Client: The target is a ribbon-helix-helix protein of the CopG family, from Sporolituus thermophilus.

Target sequence: MEEKVSFRVTAEQKNRLMRLADLTNKSLSDYARDAALSFSTNCDSDFAKIEKITNDILADIIYIKKFQYVVTRLALFIVNEYTKDSKKTMEYFHEILADANEKFDEKGE

Starting antibody Fv: VH: EVQLVESGGGLVQPGGSLRLSCAASGFKIRDYDSTWVRQAPGKGLEWVSVINLFGVTDYADSVKGRFTISRHNSKNTLFLQMNSLRAEDTAVYYCARDGLFGDMDVWGQGTTVTVSS VL: DIQMTQSPSSLSASVGDRVTITCRASQSVLKFLNWYQQKPGKAPKLLIFAADNLETGAPSRFSGSGSGTDFTLTISSLQPEDFATYYCQQHDLLGYSTFGQGTKLEIK

Here is the predicted structure of the unmutated complex.
Amino acid sequence: MEEKVSFRVTAEQKNRLMRLADLTNKSLSDYARDAALSFSTNCDSDFAKIEKITNDILADIIYIKKFQYVVTRLALFIVNEYTKDSKKTMEYFHEILADANEKFDEKGE
Amino acid sequence: EVQLVESGGGLVQPGGSLRLSCAASGFKIRDYDSTWVRQAPGKGLEWVSVINLFGVTDYADSVKGRFTISRHNSKNTLFLQMNSLRAEDTAVYYCARDGLFGDMDVWGQGTTVTVSS
Amino acid sequence: DIQMTQSPSSLSASVGDRVTITCRASQSVLKFLNWYQQKPGKAPKLLIFAADNLETGAPSRFSGSGSGTDFTLTISSLQPEDFATYYCQQHDLLGYSTFGQGTKLEIK
Repeated sequence: MEEKVSFRVTAEQKNRLMRLADLTNKSLSDYARDAALSFSTNCDSDFAKIEKITNDILADIIYIKKFQYVVTRLALFIVNEYTKDSKKTMEYFHEILADANEKFDEKGE
Repeated sequence: EVQLVESGGGLVQPGGSLRLSCAASGFKIRDYDSTWVRQAPGKGLEWVSVINLFGVTDYADSVKGRFTISRHNSKNTLFLQMNSLRAEDTAVYYCARDGLFGDMDVWGQGTTVTVSS
Repeated sequence: DIQMTQSPSSLSASVGDRVTITCRASQSVLKFLNWYQQKPGKAPKLLIFAADNLETGAPSRFSGSGSGTDFTLTISSLQPEDFATYYCQQHDLLGYSTFGQGTKLEIK
């Protein structure tokens, strides 16, 4: 037993649907039914893809932050071994950090 | 004047929870690493947790999964959320400011946590 | 996991003595080794950072040396206010840290 579903569209929308159906070698009715029934599946698949990409990006960000911290520590160790002035090195680092934070805040407007 | 002040200690039953706070003044907490260190009665110092200046956290194995370090930069305050507390968590808890050599140059006065039935 | 072993665990000494406390790491910590003094009922106080740098305000009779695995804290002439517990502390590249078990310095 087949049932009928119908909906109203503008003339422009109908012509567009007809062109899309023709491009896929389908009747107007077959194209519209197939597109409507696949919408929920495409949304669920898109959410799954977005979740995976988001989790991958978060893992990469954590890794980058750890590497950045290690590089910062090694640079300060090298400067300390060369200058033997750890207090001045740390003061300069904090001045640079504070200046960078202010400039980023200004750009954030 | 650079200062750290802990609060939130107290008596709690095993399995309970407590939230410690550490208010910083005279410097911006976002510019340093921040650390919790504890000391059980009559015992030595035990490192508990760190949050580094980039927001990466780490924990001693004895508290991992139960404790959560966090900070609120606009309030200039460090926190330690302690869950599933055990008798062996009984200690004075200090917060400290760390330089990038791990040098804890500013310490709070400590807050006492007692976990007992 | 890096273990820190201090020697001795306790020490009796007289005012004016030269005192040496050692700290050994189970693996190299480069120069990321700090020393603290703690008096009863007080928070610890930083004395030496990065193995051999004297903290501002710490007495000049305190000095540190070493790198890698073996480190030494020296008090050149012991004063009455130096009777306390001393801790070494290592700090890895990711910010994980461990303390030695402490050395209690007592009056003889």

Consultant: The structures and outcomes here are all model predictions, so experiments might show different effects on binding.

Client: Numbering sequentially along each chain, the first candidate changes VH Arg30 to Lys in CDR-H1, with VL Leu30 to Phe and VL Lys31 to Gly in CDR-L1. What happens?

Consultant: The starting design, our template, has no reliable placement on the target, so the old residues have no known partners. The modelled interaction stays about the same. The candidate's placement is just as uncertain, and we keep the template.

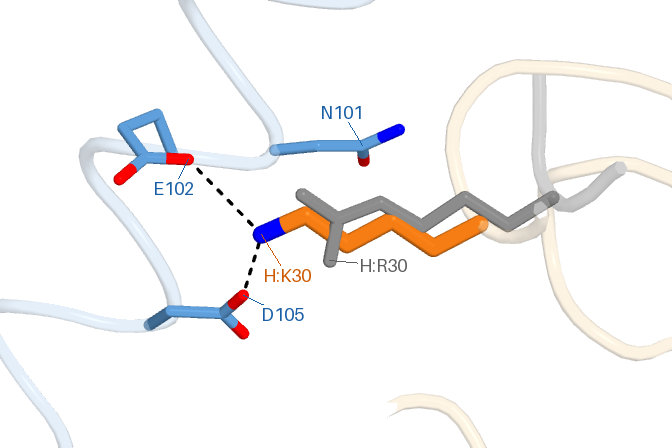
VH Arg30 to Lys near target Asn101, Glu102 and Asp105, with the old side chain in gray, the new one in orange and target residues in blue. Only one of the repeated predictions is pictured each time, with dashes for its possible hydrogen bonds; some don't hold up in repeat predictions, and the text doesn't count them.

Client: What about VL Leu94 to Phe, in CDR-L3?

Consultant: The leucine has no contacts we can trust. Putting an aromatic ring there makes little difference to the modelled interaction. The Fv still finds no definite position, and the replacement is dropped.

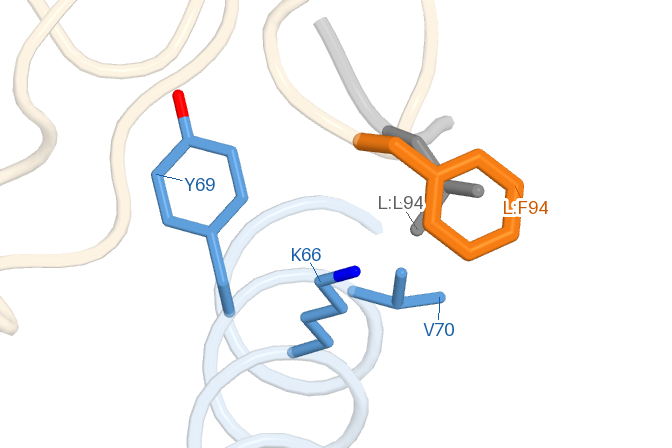
VL Leu94 to Phe, with target Lys66, Tyr69 and Val70.

Client: And VH Gly102 to Thr, in CDR-H3?

Consultant: The glycine's partners are likewise unknown. The modelled interaction is essentially unchanged. Threonine adds a side chain and restricts the backbone, but no dependable binding arrangement emerges, so glycine stays.

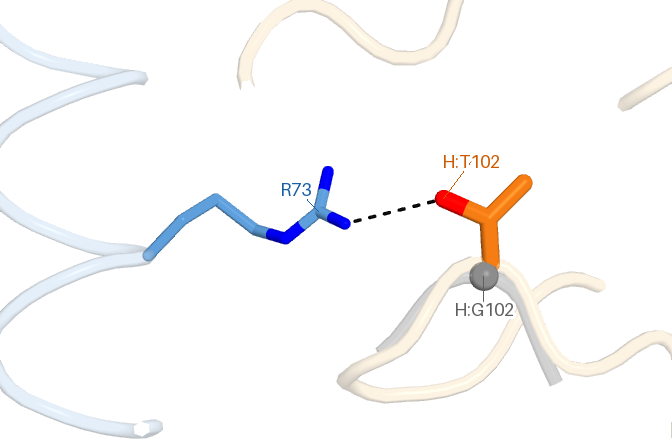
VH Gly102 to Thr, with target Arg73.

Client: How does VL Leu93 to Pro fare?

Consultant: This CDR-L3 leucine also has no established contacts. The modelled interaction gets weaker, and we keep leucine. Proline removes a backbone hydrogen-bond donor and may bend the loop unfavorably, but with the placement unresolved, that is conjecture.

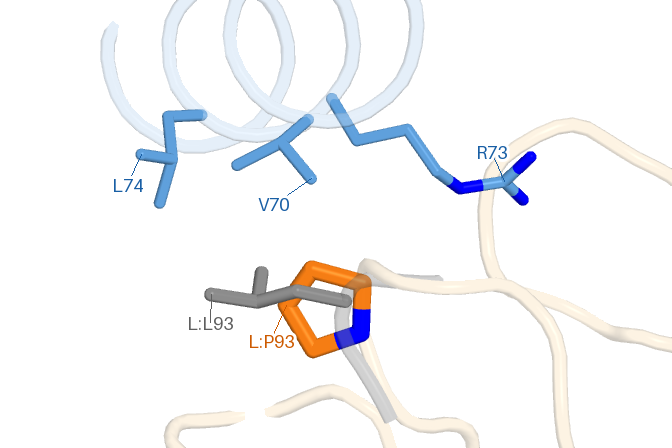
VL Leu93 to Pro, with target Val70, Arg73 and Leu74.

Client: Suppose we combine VH Leu100 to Thr, VL Asn53 to His and VL Gly95 to Phe.

Consultant: These lie in CDR-H3, CDR-L2 and CDR-L3, none with an identifiable partner. Together they weaken the modelled interaction. There are no trustworthy contacts to explain why, and no single replacement can be blamed. The template stands.

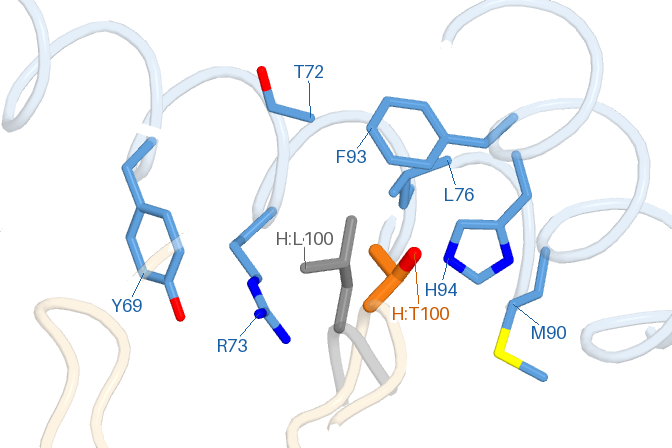
VH Leu100 to Thr, with target residues including Arg73, Phe93 and His94.

Client: What does VH Phe54 to Ala do?

Consultant: We cannot say what this CDR-H2 ring touches in the template. With alanine, the modelled interaction is weaker. The placement remains uncertain, though losing so much hydrophobic surface is a plausible cause. Phenylalanine stays.

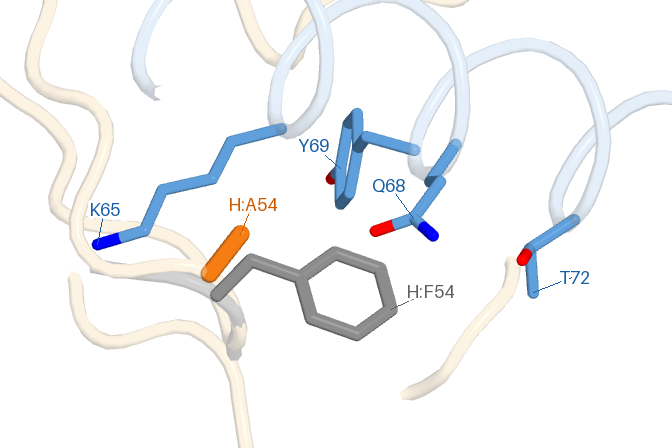
VH Phe54 to Ala, with target Lys65, Gln68, Tyr69 and Thr72.

Client: And VH Phe101 to Trp?

Consultant: The phenylalanine is in CDR-H3, again without assignable contacts. The modelled interaction becomes much stronger, and the Fv now takes a defined position on a helical surface of the target. The tryptophan lies against target Leu76, Asn80, Ser86 and Met90, and hydrogen-bonds to the backbone of that serine.

Its larger ring system probably covers more of this patch, while its ring NH supplies a donor that phenylalanine lacks. This candidate becomes the template.

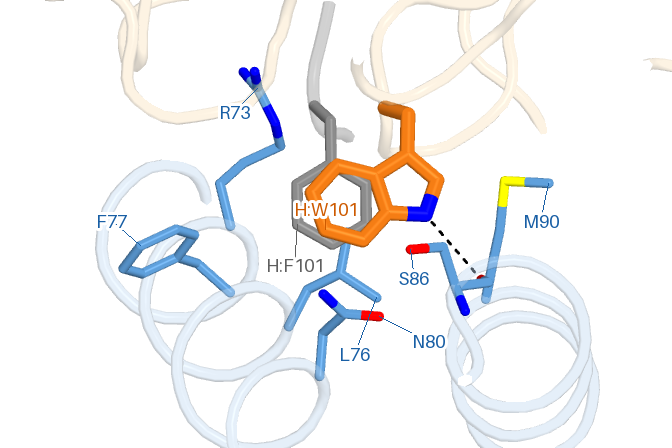
VH Phe101 to Trp, with target residues including Leu76, Asn80, Ser86 and Met90.

Client: What follows from VH Asp31 to Asn, VL Asn53 to Ser and VL His91 to Ser together?

Consultant: VH Asp31, in CDR-H1, rests on target Ala98 and hydrogen-bonds to target Asn101. VL Asn53 hydrogen-bonds to target Ser86. VL His91, in CDR-L3, leans on target Arg73 and bonds to it through both backbone and side chain.

The modelled interaction gets stronger, and all three replacements enter the template. VH Asn31 keeps the aspartate's contacts, VL Ser53 only grazes target Ser86, and VL Ser91 retains hydrogen bonding to target Arg73. Elsewhere, VL Phe49 gains contact with target Met90, while VH Leu100 leaves target Thr72.

Smaller side chains may let the Fv settle differently, or removing a negative charge may help near the target's acidic residues. The contacts give no clear answer, and the credit belongs to the set.

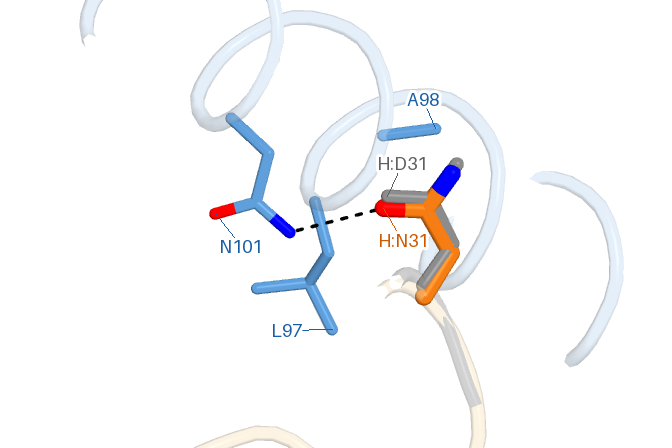
VH Asp31 to Asn, with target Leu97, Ala98 and Asn101.

Client: Now take VL Phe49 to Tyr, VL Thr56 to Tyr and VL Ser91 to Thr.

Consultant: VL Phe49, a framework residue, sits against target Ser86, Lys87 and Met90. VL Thr56, in CDR-L2, hydrogen-bonds to target Lys87, and VL Ser91 to target Arg73.

This combination gives a weaker modelled interaction and is set aside. VL Tyr49 loses target Met90, and VL Tyr56 makes no lasting contact. VL Thr91 keeps its bond and adds packing on target Arg73, which also gains a salt bridge to VH Asp33. The losses around the two tyrosines may outweigh those gains, though their effects cannot be separated.

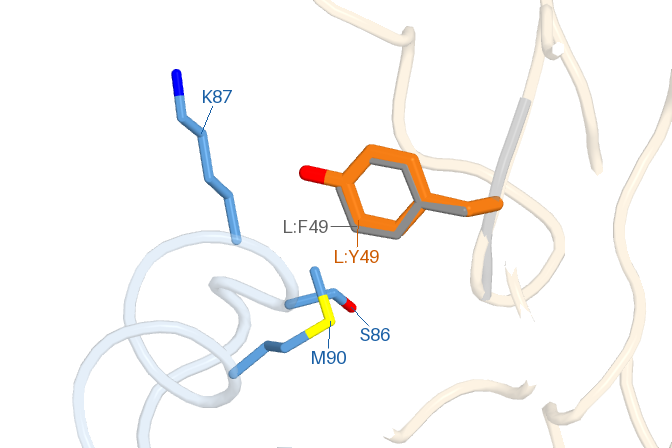
VL Phe49 to Tyr, with target Ser86, Lys87 and Met90.

Client: How about VH Asn52 to Val?

Consultant: This CDR-H2 asparagine rests against target Tyr69. The modelled interaction hardly moves. Valine touches the same ring, suggesting that the contact needs a modest side chain more than it needs an amide. The template keeps asparagine.

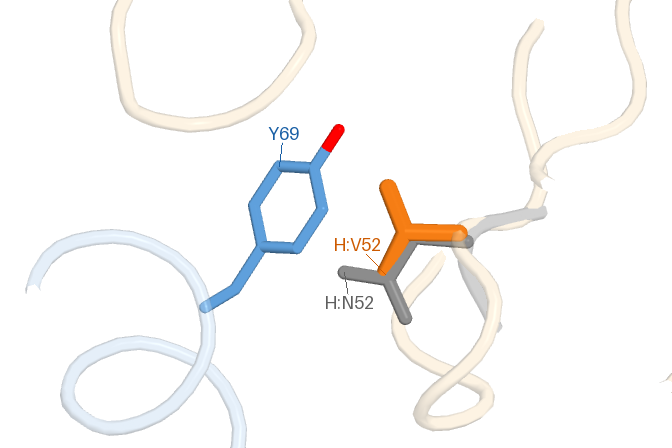
VH Asn52 to Val, with target Tyr69.

Client: And VL Thr56 to Asp?

Consultant: The threonine hydrogen-bonds to target Lys87. With aspartate, the modelled interaction is about as strong as before. A salt bridge replaces the hydrogen bond, but pairing charges costs them some of their contact with water, which may cancel the benefit. Threonine stays.

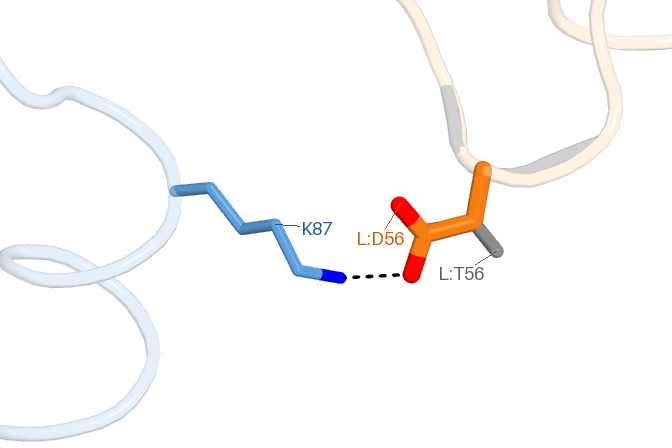
VL Thr56 to Asp, with target Lys87.

Client: What of VH Asn52 to Ser, VL Phe32 to Asn and VL Ser91 to Asp?

Consultant: VH Asn52 touches target Tyr69, VL Phe32 in CDR-L1 spans target Arg73 and Phe77, and VL Ser91 hydrogen-bonds to that arginine. The modelled interaction weakens sharply, so the template is unchanged.

VH Ser52 still meets target Tyr69, and VL Asp91 forms a salt bridge with target Arg73. However, VL Asn32 only brushes the arginine and loses target Phe77. VH Leu100 also loses its backbone bond to target His94, and VL Leu93 leaves target Leu74. New contacts from VH Leu100 to target Leu76 and from VL Lys31 to target Ser86 apparently do not compensate. Removing the aromatic ring is a likely contributor, but that replacement is not isolated.

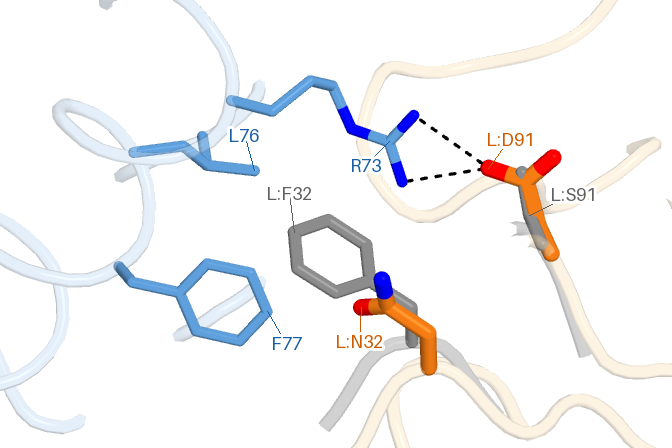
VL Phe32 to Asn and VL Ser91 to Asp, with target Arg73, Leu76 and Phe77.

Client: Consider VH Leu100 to Gln, VL Phe32 to Pro and VL Leu93 to Phe.

Consultant: VH Leu100 lies against target Phe93 and His94, and its backbone hydrogen-bonds to target Arg73 and His94. VL Phe32 covers target Arg73 and Phe77, while VL Leu93 meets target Val70 and Leu74.

The result is a far weaker modelled interaction, and the Fv no longer has a reliable placement. Three hydrophobic contacts are altered at once: one side chain turns polar, one ring gives way to a backbone-constraining proline, and one side chain grows. Any of these could spoil the fit, and none is carried forward.

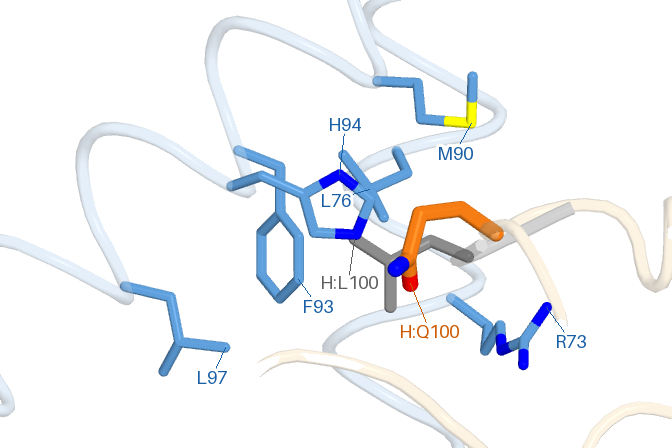
VH Leu100 to Gln, with target residues including Arg73, Phe93 and His94.

Client: What happens with VH Asn31 to Tyr, VL Leu30 to Phe and VL Lys31 to Gly?

Consultant: VH Asn31 touches target Ala98 and hydrogen-bonds to target Asn101. Both VL residues rest on target Phe77. Here the modelled interaction gets much weaker, and we keep the template.

VH Tyr31 touches target Asn101 without the hydrogen bond. VL Phe30 scarcely reaches target Phe77, VL Gly31 holds no steady contact, and even VL Phe32 loses that ring. VH Arg30 stops packing on target Asn101, and VH Leu100 loses its bond to target His94, though it gains target Met90.

Both ends of the interface seem to loosen. The same VL replacements appear in the first candidate with little effect, perhaps because that template has no settled interface to disturb.

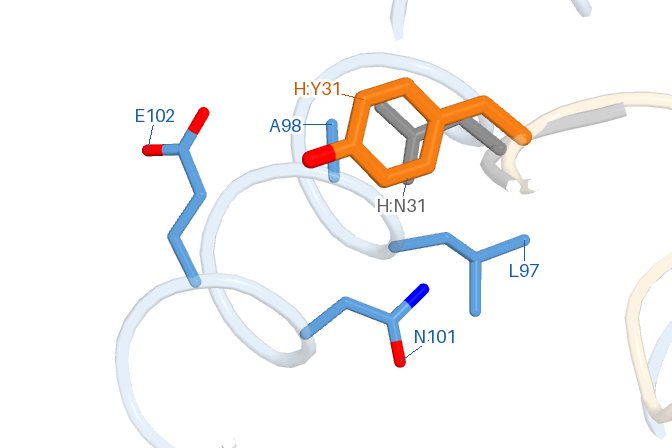
VH Asn31 to Tyr, with target Leu97, Ala98, Asn101 and Glu102.

Client: What about VL Ser91 to Asn alone?

Consultant: The serine hydrogen-bonds to target Arg73. No real change appears in the modelled interaction. Asparagine keeps that bond, so it probably does the same job. A salt bridge forms elsewhere, between VH Lys28 and target Glu102, without evident benefit. Serine stays.

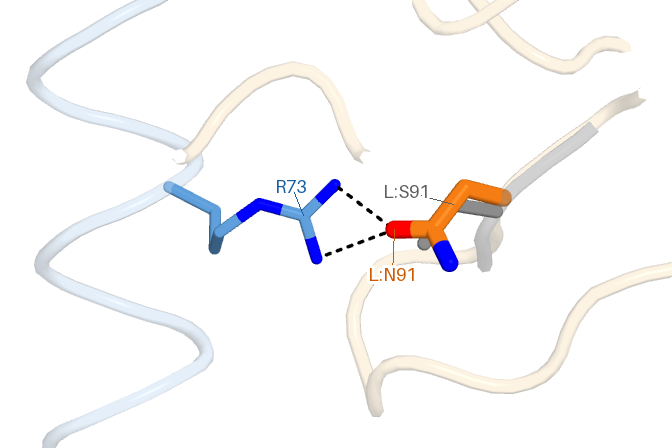
VL Ser91 to Asn, with target Arg73.

Client: And VL Ser91 to Gln?

Consultant: Starting from the same serine bond to target Arg73, the modelled interaction again holds level. Glutamine both bonds to the arginine and packs against it, and the VH Lys28 salt bridge to target Glu102 reappears. A longer polar side chain seems to fit without adding much, so we retain serine.

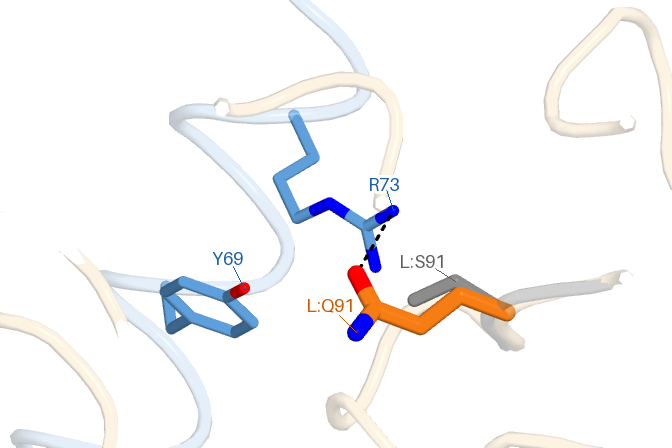
VL Ser91 to Gln, with target Tyr69 and Arg73.

Client: And VL Ser91 to Phe?

Consultant: This exchanges the hydroxyl that bonds to target Arg73 for a nonpolar ring. The modelled interaction becomes weaker. Phenylalanine packs on the arginine but can bond to it only through the backbone, and VL Phe49 loses target Met90. The missing polar group, the ring's bulk, or both may be responsible. The template stands.

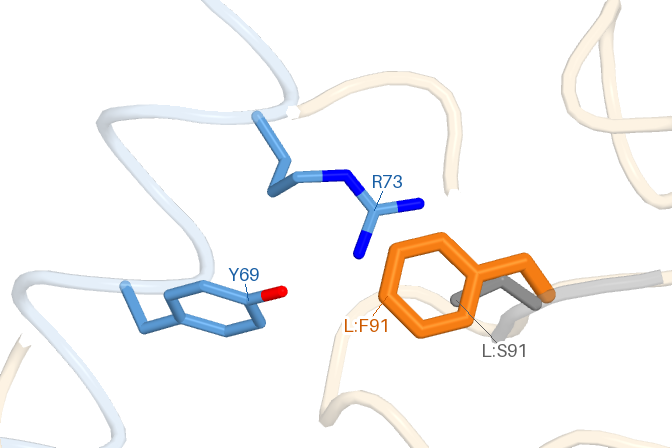
VL Ser91 to Phe, with target Tyr69 and Arg73.

Client: Which design comes out best overall?

Consultant: The template carrying VH Phe101 to Trp, VH Asp31 to Asn, VL Asn53 to Ser and VL His91 to Ser. Its modelled interaction is much stronger than the starting design's, although its predicted interface is only moderately confident.

Final sequence: VH: EVQLVESGGGLVQPGGSLRLSCAASGFKIRNYDSTWVRQAPGKGLEWVSVINLFGVTDYADSVKGRFTISRHNSKNTLFLQMNSLRAEDTAVYYCARDGLWGDMDVWGQGTTVTVSS VL: DIQMTQSPSSLSASVGDRVTITCRASQSVLKFLNWYQQKPGKAPKLLIFAADSLETGAPSRFSGSGSGTDFTLTISSLQPEDFATYYCQQSDLLGYSTFGQGTKLEIK

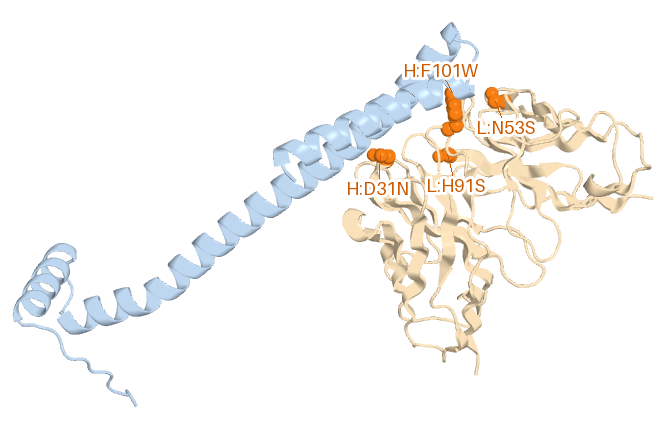
The whole final complex, with the target in pale blue, the binder in pale orange and side chains that differ from the start as orange spheres.

Client: So what does this target want from a binder?

Consultant: Above all, the predictions favor tryptophan at VH position 101, covering target Leu76 and Met90 and bonding to the backbone of target Ser86. It is the only lone replacement that strengthens the modelled interaction.

Around it, they favor keeping the hydrophobic contacts: VH Phe54 on target Tyr69 and Leu97, VH Leu100 on target Phe93 and His94, VL Leu93 on target Val70 and Leu74, and VL Phe49 on target Met90. VL Leu30, Lys31 and Phe32 together cover target Phe77. Most of this evidence comes from combined replacements or from candidates without a settled placement, so each position's share is uncertain.

For polar contacts, the predictions favor a neutral hydrogen-bonding side chain at VL position 91, facing target Arg73, where serine, asparagine and glutamine do about equally well. They also support keeping VH Asn31 against target Asn101. VH position 52 accepts asparagine or valine, and VL position 56 threonine or aspartate.

The predictions argue against alanine at VH position 54, proline at VL position 93, phenylalanine at VL position 91, and combinations that strip away the hydrophobic packing. They give no reason to trade that packing for extra salt bridges, which bring no clear gain in any candidate.